The target is an mRNA interferase toxin of the RelE/StbE family, part of a type II toxin-antitoxin system from Candidatus Peregrinibacteria.

Its sequence is: MRIRIINTLPKFDKNWDSLSKESQTRAFKTIELFRVNPLHPSLRLHRLHGHLKKYWSISVDLHIRIILRFEGDTAHFFSIGTHALYKKK

The site centres on a helical surface bearing F28, K29, E32, R35 and V36, with I6 and T8 on a nearby strand and N37 and H40 in an adjoining loop.

Our binder is a nanobody, numbered sequentially along its chain, and it starts as: QVQLVESGGGLVQAGGSLRLSCTASGRTLSNFAVAWFRQAPGKEREFLATVFFSDGETYYMDSVKGRFTISRDKGKNTVYLQMDSLKPEDTAVYYCTATLQSGISARYWGQGTQVTVSS

Every structure and binding effect here is computed, not measured in a laboratory. Each trial mutates the best design so far, the incumbent, and is compared with it.

## Trial 1: positions 52 and 99

We begin with F to D at position 52 in CDR2 and T to D at position 99 in CDR3. Both original residues lie against the target's F28 and E32, and F52 also meets K29. Predicted affinity falls sharply, and no reliable pose emerges. Carboxylates probably suit neither an aromatic ring nor a glutamate, though we cannot apportion the blame.

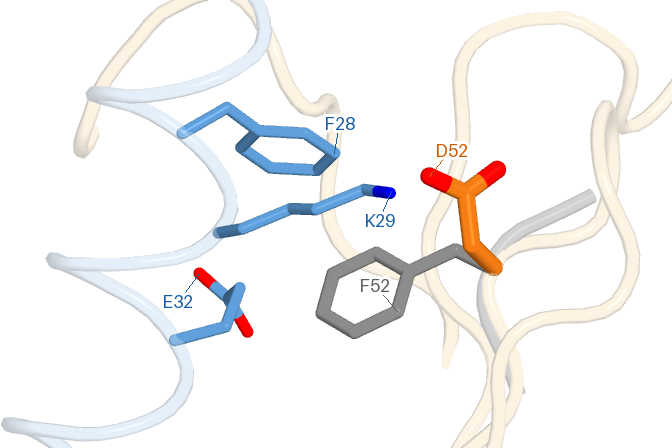
F to D at position 52, overlaid on the earlier pose, with the old side chain gray, the new orange, and target F28, K29 and E32 blue. In every panel, a dashed line is a polar contact in that particular model; the text follows the consensus of the predictions, so the two can differ.

## Trial 2: position 100

Next comes L to V at position 100, where the leucine only grazes the target's F28. This is a better predicted binder and becomes the incumbent. Valine also just grazes F28, but the binder's T99 gains a hydrogen bond to E32, and its E57 settles against K29. The smaller side chain may help the loops seat.

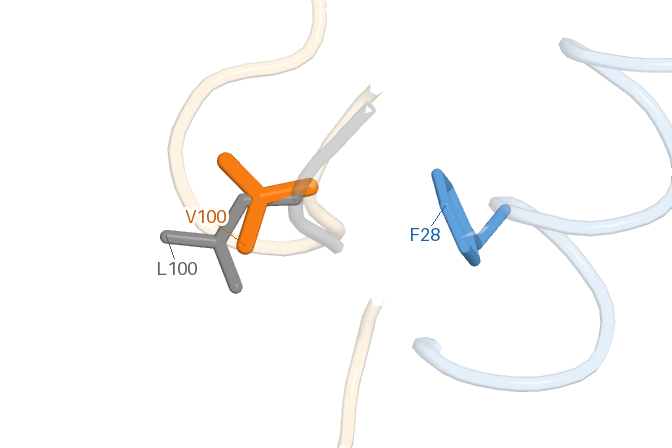
L to V at position 100, beside target F28.

## Trial 3: position 101

Now Q to L at position 101, whose glutamine rests on the target's F28. The mutation is predicted to weaken binding. Leucine reaches W16 as well as F28, but the binder loses packing between E57 and K29 and between I104 and F77. The new hydrophobic contact seems to cost fit elsewhere.

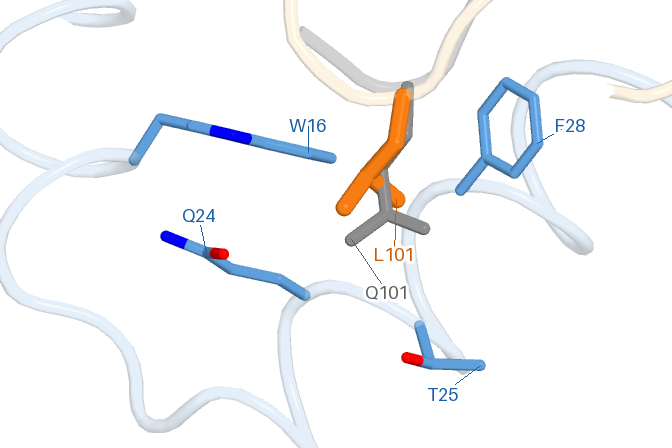
Q to L at position 101, with target W16, Q24, T25 and F28.

## Trial 4: position 52

Consider F to Y at position 52, the ring covering the target's F28, K29 and E32. The result is a poorer predicted binder. Tyrosine keeps F28 and K29, but E32 slips away from it, from the binder's A33 and from its hydrogen bond with T99. The binder's I104 also leaves T8. Apparently even an added hydroxyl disturbs this patch.

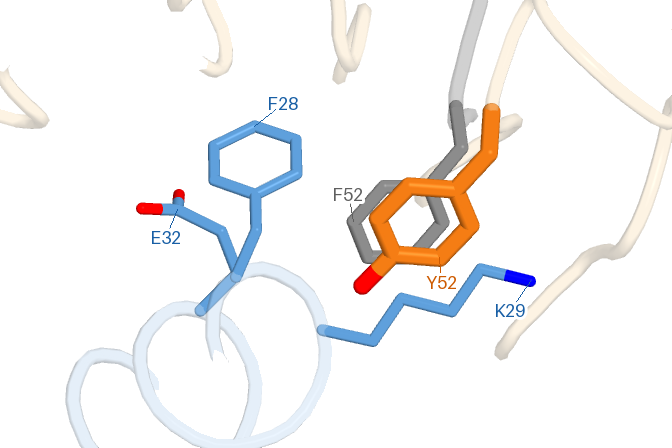
F to Y at position 52, with target F28, K29 and E32.

## Trial 5: positions 32 and 103

Here we pair F to Y at position 32 in CDR1 with G to R at position 103. F32 brushes the target's F28, while G103 has no lasting contact. Predicted affinity rises, and both mutations carry forward. Neither adds a contact itself, although the binder's Q101 gains Q24 and its S105 loses a hydrogen bond to the I6 backbone. The benefit may be indirect, and neither mutation can claim it alone.

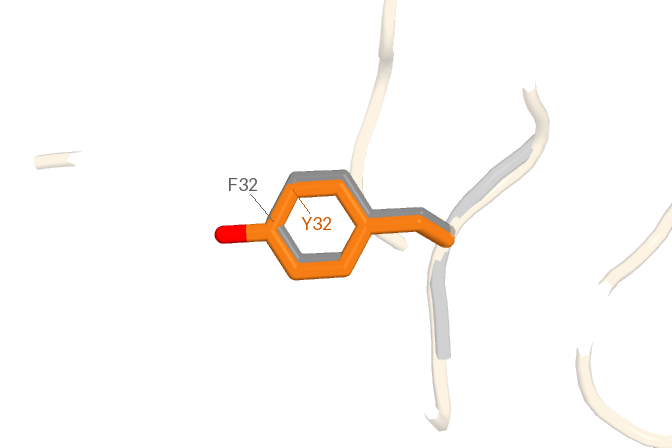
F to Y at position 32, with no target residue near enough to draw.

## Trial 6: positions 101 and 105

We combine Q to N at position 101, which touches the target's Q24 and F28, with S to V at position 105, which skims I6. Predicted affinity falls. Asparagine retains only F28, and valine grazes R35. The shorter amide may lack reach, but the valine could also be responsible.

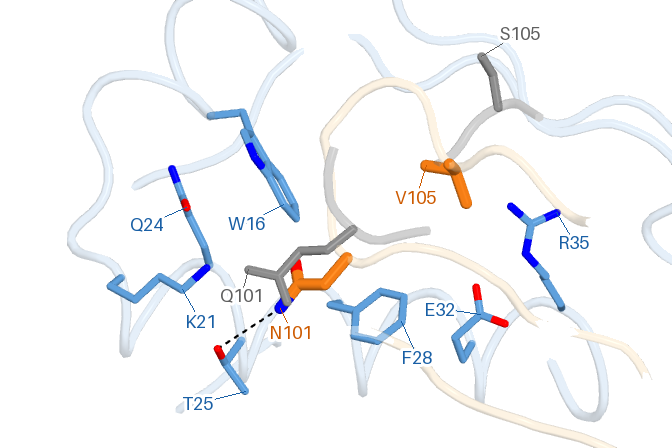
Q to N at position 101 and S to V at position 105, amid target residues including Q24, F28 and R35.

## Trial 7: position 52

F to G at position 52 removes the side chain lying across the target's F28, K29 and E32. This is predicted to weaken binding severely, leaving no dependable pose. We can infer that the ring is an anchor.

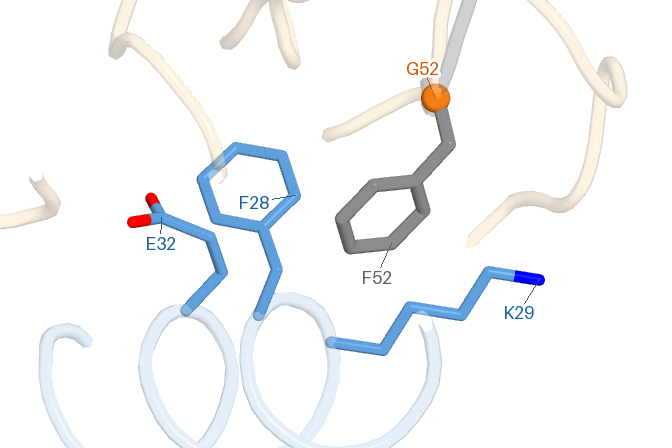
F to G at position 52, overlaid on the earlier pose, with target F28, K29 and E32.

## Trial 8: position 104

Take I to S at position 104. The isoleucine nestles among the target's T8, F12, W16, F28 and I31, with a backbone hydrogen bond to R35. The variant is a poorer predicted binder. Serine holds no steady contact, and the binder's T99 loses its hydrogen bond to E32. Its Q101 trades Q24 for T25 and its R103 finds D13 and W16, but this apparently cannot compensate for an emptied hydrophobic pocket.

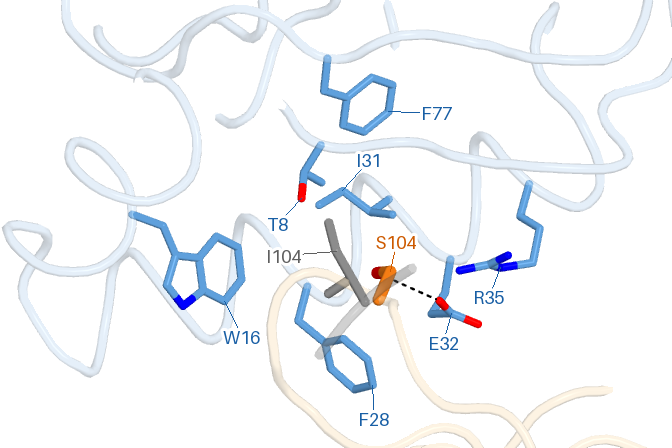
I to S at position 104, among target residues including T8, W16, F28 and I31.

## Trial 9: position 59

We turn to Y to A at position 59 in CDR2. The tyrosine lies against the target's L33, V36 and H40 and hydrogen-bonds to N37. Predicted affinity drops. Alanine keeps none of this, presumably because it is too short.

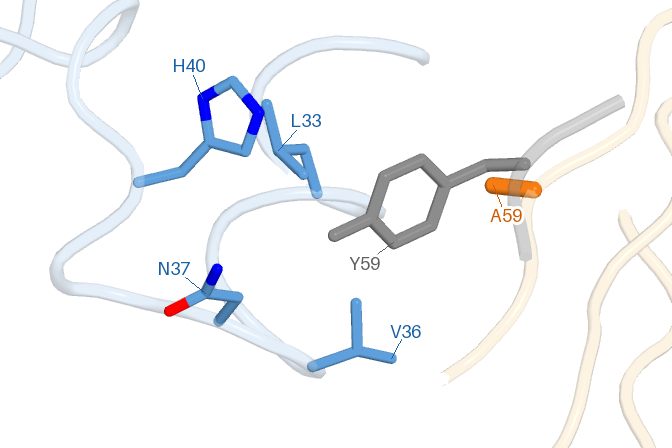
Y to A at position 59, with target L33, V36, N37 and H40.

## Trial 10: position 54

With S to D at position 54, we change a CDR2 residue that has no stable target contact. The mutation is predicted to strengthen binding and joins the incumbent. Aspartate has no stable contact either, so contacts do not explain the gain. Longer-range attraction to the target's K29 is one possibility.

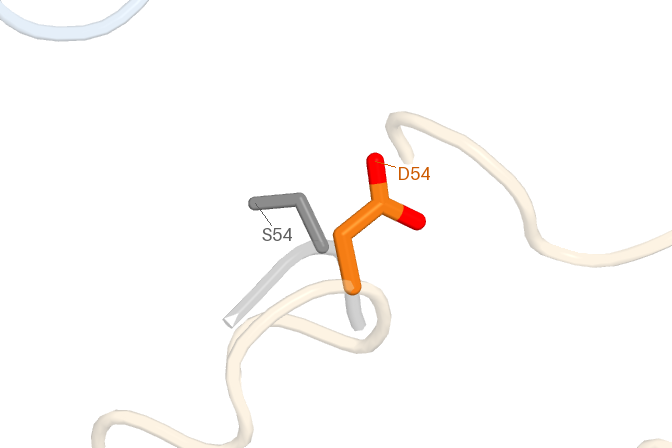
S to D at position 54, with no target residue near enough to draw.

## Trial 11: position 107

R to E at position 107 reverses a charge that sits against the target's likewise positive R35. Predicted affinity is essentially unchanged, so the incumbent keeps its arginine. Glutamate only brushes R4 and R35 and forms no salt bridge, which suggests that charge matters little here.

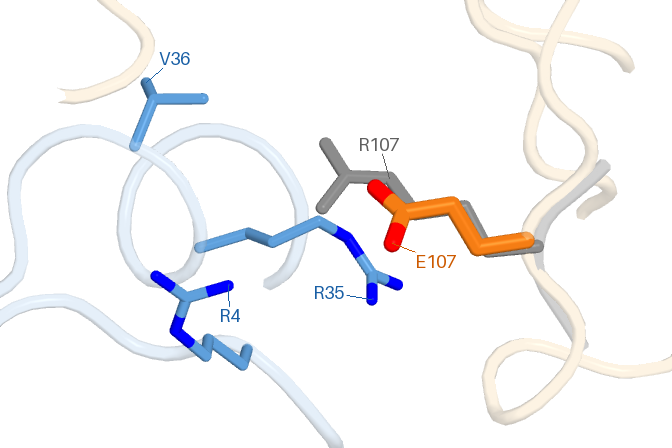
R to E at position 107, with target R4, R35 and V36.

## Trial 12: position 59

Now Y to F at position 59 keeps the ring that meets the target's L33, V36 and H40, and removes the hydroxyl. This is a much poorer predicted binder, with no trustworthy pose. The hydrogen bond to N37 probably helps hold the ring in place.

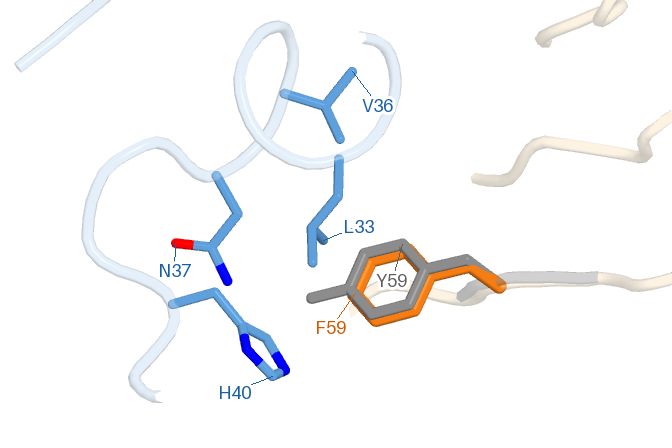
Y to F at position 59, overlaid on the earlier pose, with target L33, V36, N37 and H40.

## Trial 13: positions 58 and 107

T to A at position 58, which has no steady contact, accompanies R to E at position 107, beside the target's R35. Together they are predicted to weaken binding. Alanine stays clear, glutamate again brushes R4 and R35, and the binder's framework E44 loses its salt bridge to R2. Since the charge reversal alone is neutral, suspicion falls on the alanine or the combination.

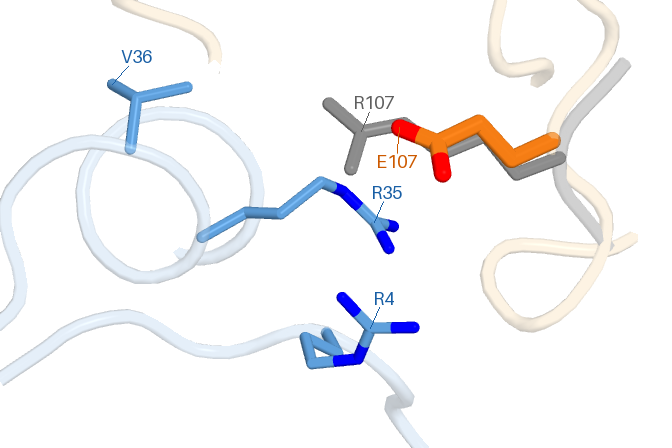
R to E at position 107 in the double mutant, with target R4, R35 and V36.

## Trial 14: position 59

We revisit Y to A at position 59, now with D54 in the binder. The tyrosine still engages the target's L33, V36, N37 and H40. Predicted affinity falls steeply. Alanine merely skims V36, and a new salt bridge from the binder's R107 to E32 seems a poor exchange. The contacts do not explain why the loss is larger this time.

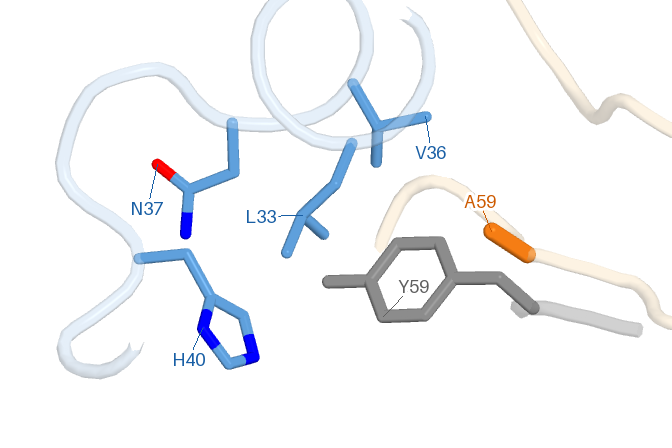
Y to A at position 59, again with target L33, V36, N37 and H40.

## Trial 15: positions 52 and 55

Here F to Q at position 52 comes with D to P at position 55. The ring covers the target's F28, K29 and E32, and the aspartate forms a salt bridge with K29. The pair gives a far poorer predicted binder, without a convincing pose. Losing the ring, losing the charge or constraining the backbone could each contribute.

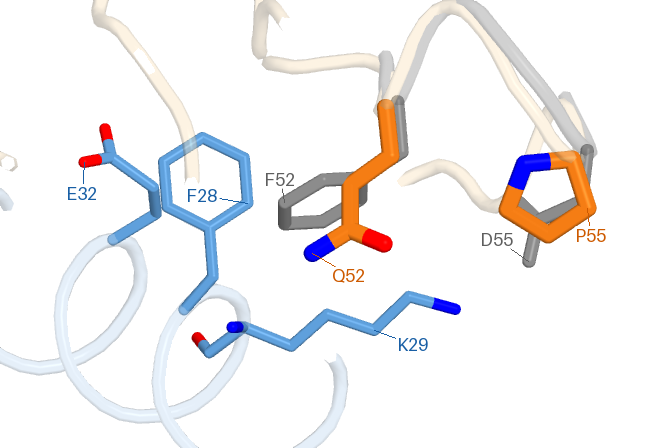
F to Q at position 52 and D to P at position 55, overlaid on the earlier pose, with target F28, K29 and E32.

## Trial 16: position 100

Consider V to Y at position 100, where valine lightly touches the target's F28. Predicted affinity declines. Tyrosine gets no firmer hold, while the binder's T99 loses its hydrogen bond to E32 and its Y59 leaves H40. As with leucine, extra bulk may unsettle the loop.

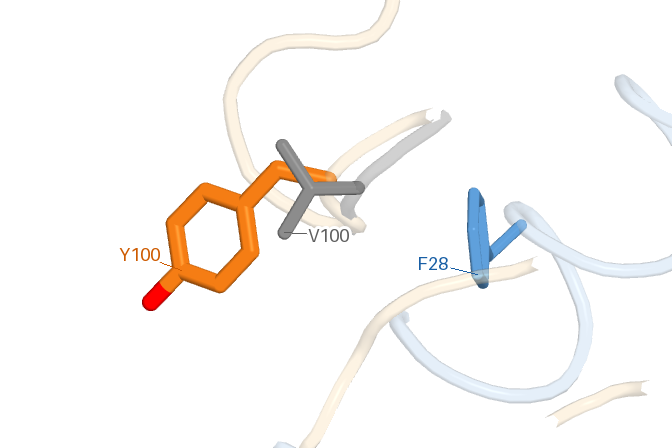
V to Y at position 100, beside target F28.

## What this target wants

The best design comes from trial 10 and carries Y32, D54, V100 and R103. It is a far better predicted binder than the start, with a confidently modelled interface.

Its sequence is: QVQLVESGGGLVQAGGSLRLSCTASGRTLSNYAVAWFRQAPGKEREFLATVFFDDGETYYMDSVKGRFTISRDKGKNTVYLQMDSLKPEDTAVYYCTATVQSRISARYWGQGTQVTVSS

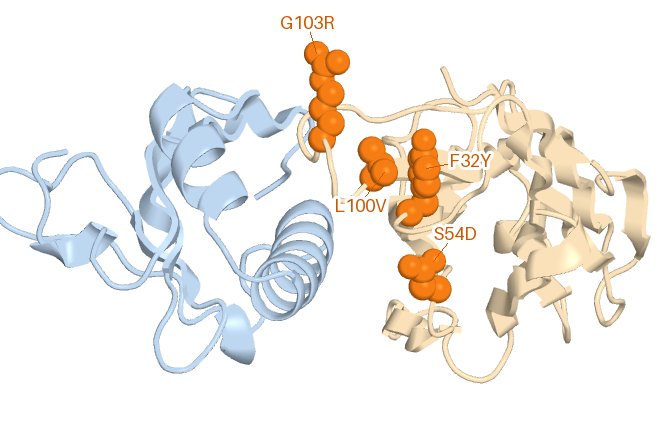
The final complex, with the target pale blue, the binder pale orange and the mutated side chains as orange spheres.

The predictions favor keeping the binder's anchors: phenylalanine at 52 across the target's F28, K29 and E32; tyrosine at 59, with its ring on L33, V36 and H40 and its hydrogen bond to N37; and a branched hydrophobe at 104, in the pocket beside F28. Around them, the modelled interface uses the binder's acidic D55 and E57 against K29, its T99 against E32, and its Q101 against Q24 and F28.

The predicted gains come from the margins: a compact valine at 100, aspartate at 54, and Y32 together with R103. Reversing the charge at 107 makes little difference. The predictions argue against bulk at 100, leucine at 101, and shrinking the anchors, or even swapping phenylalanine and tyrosine at 52 or 59.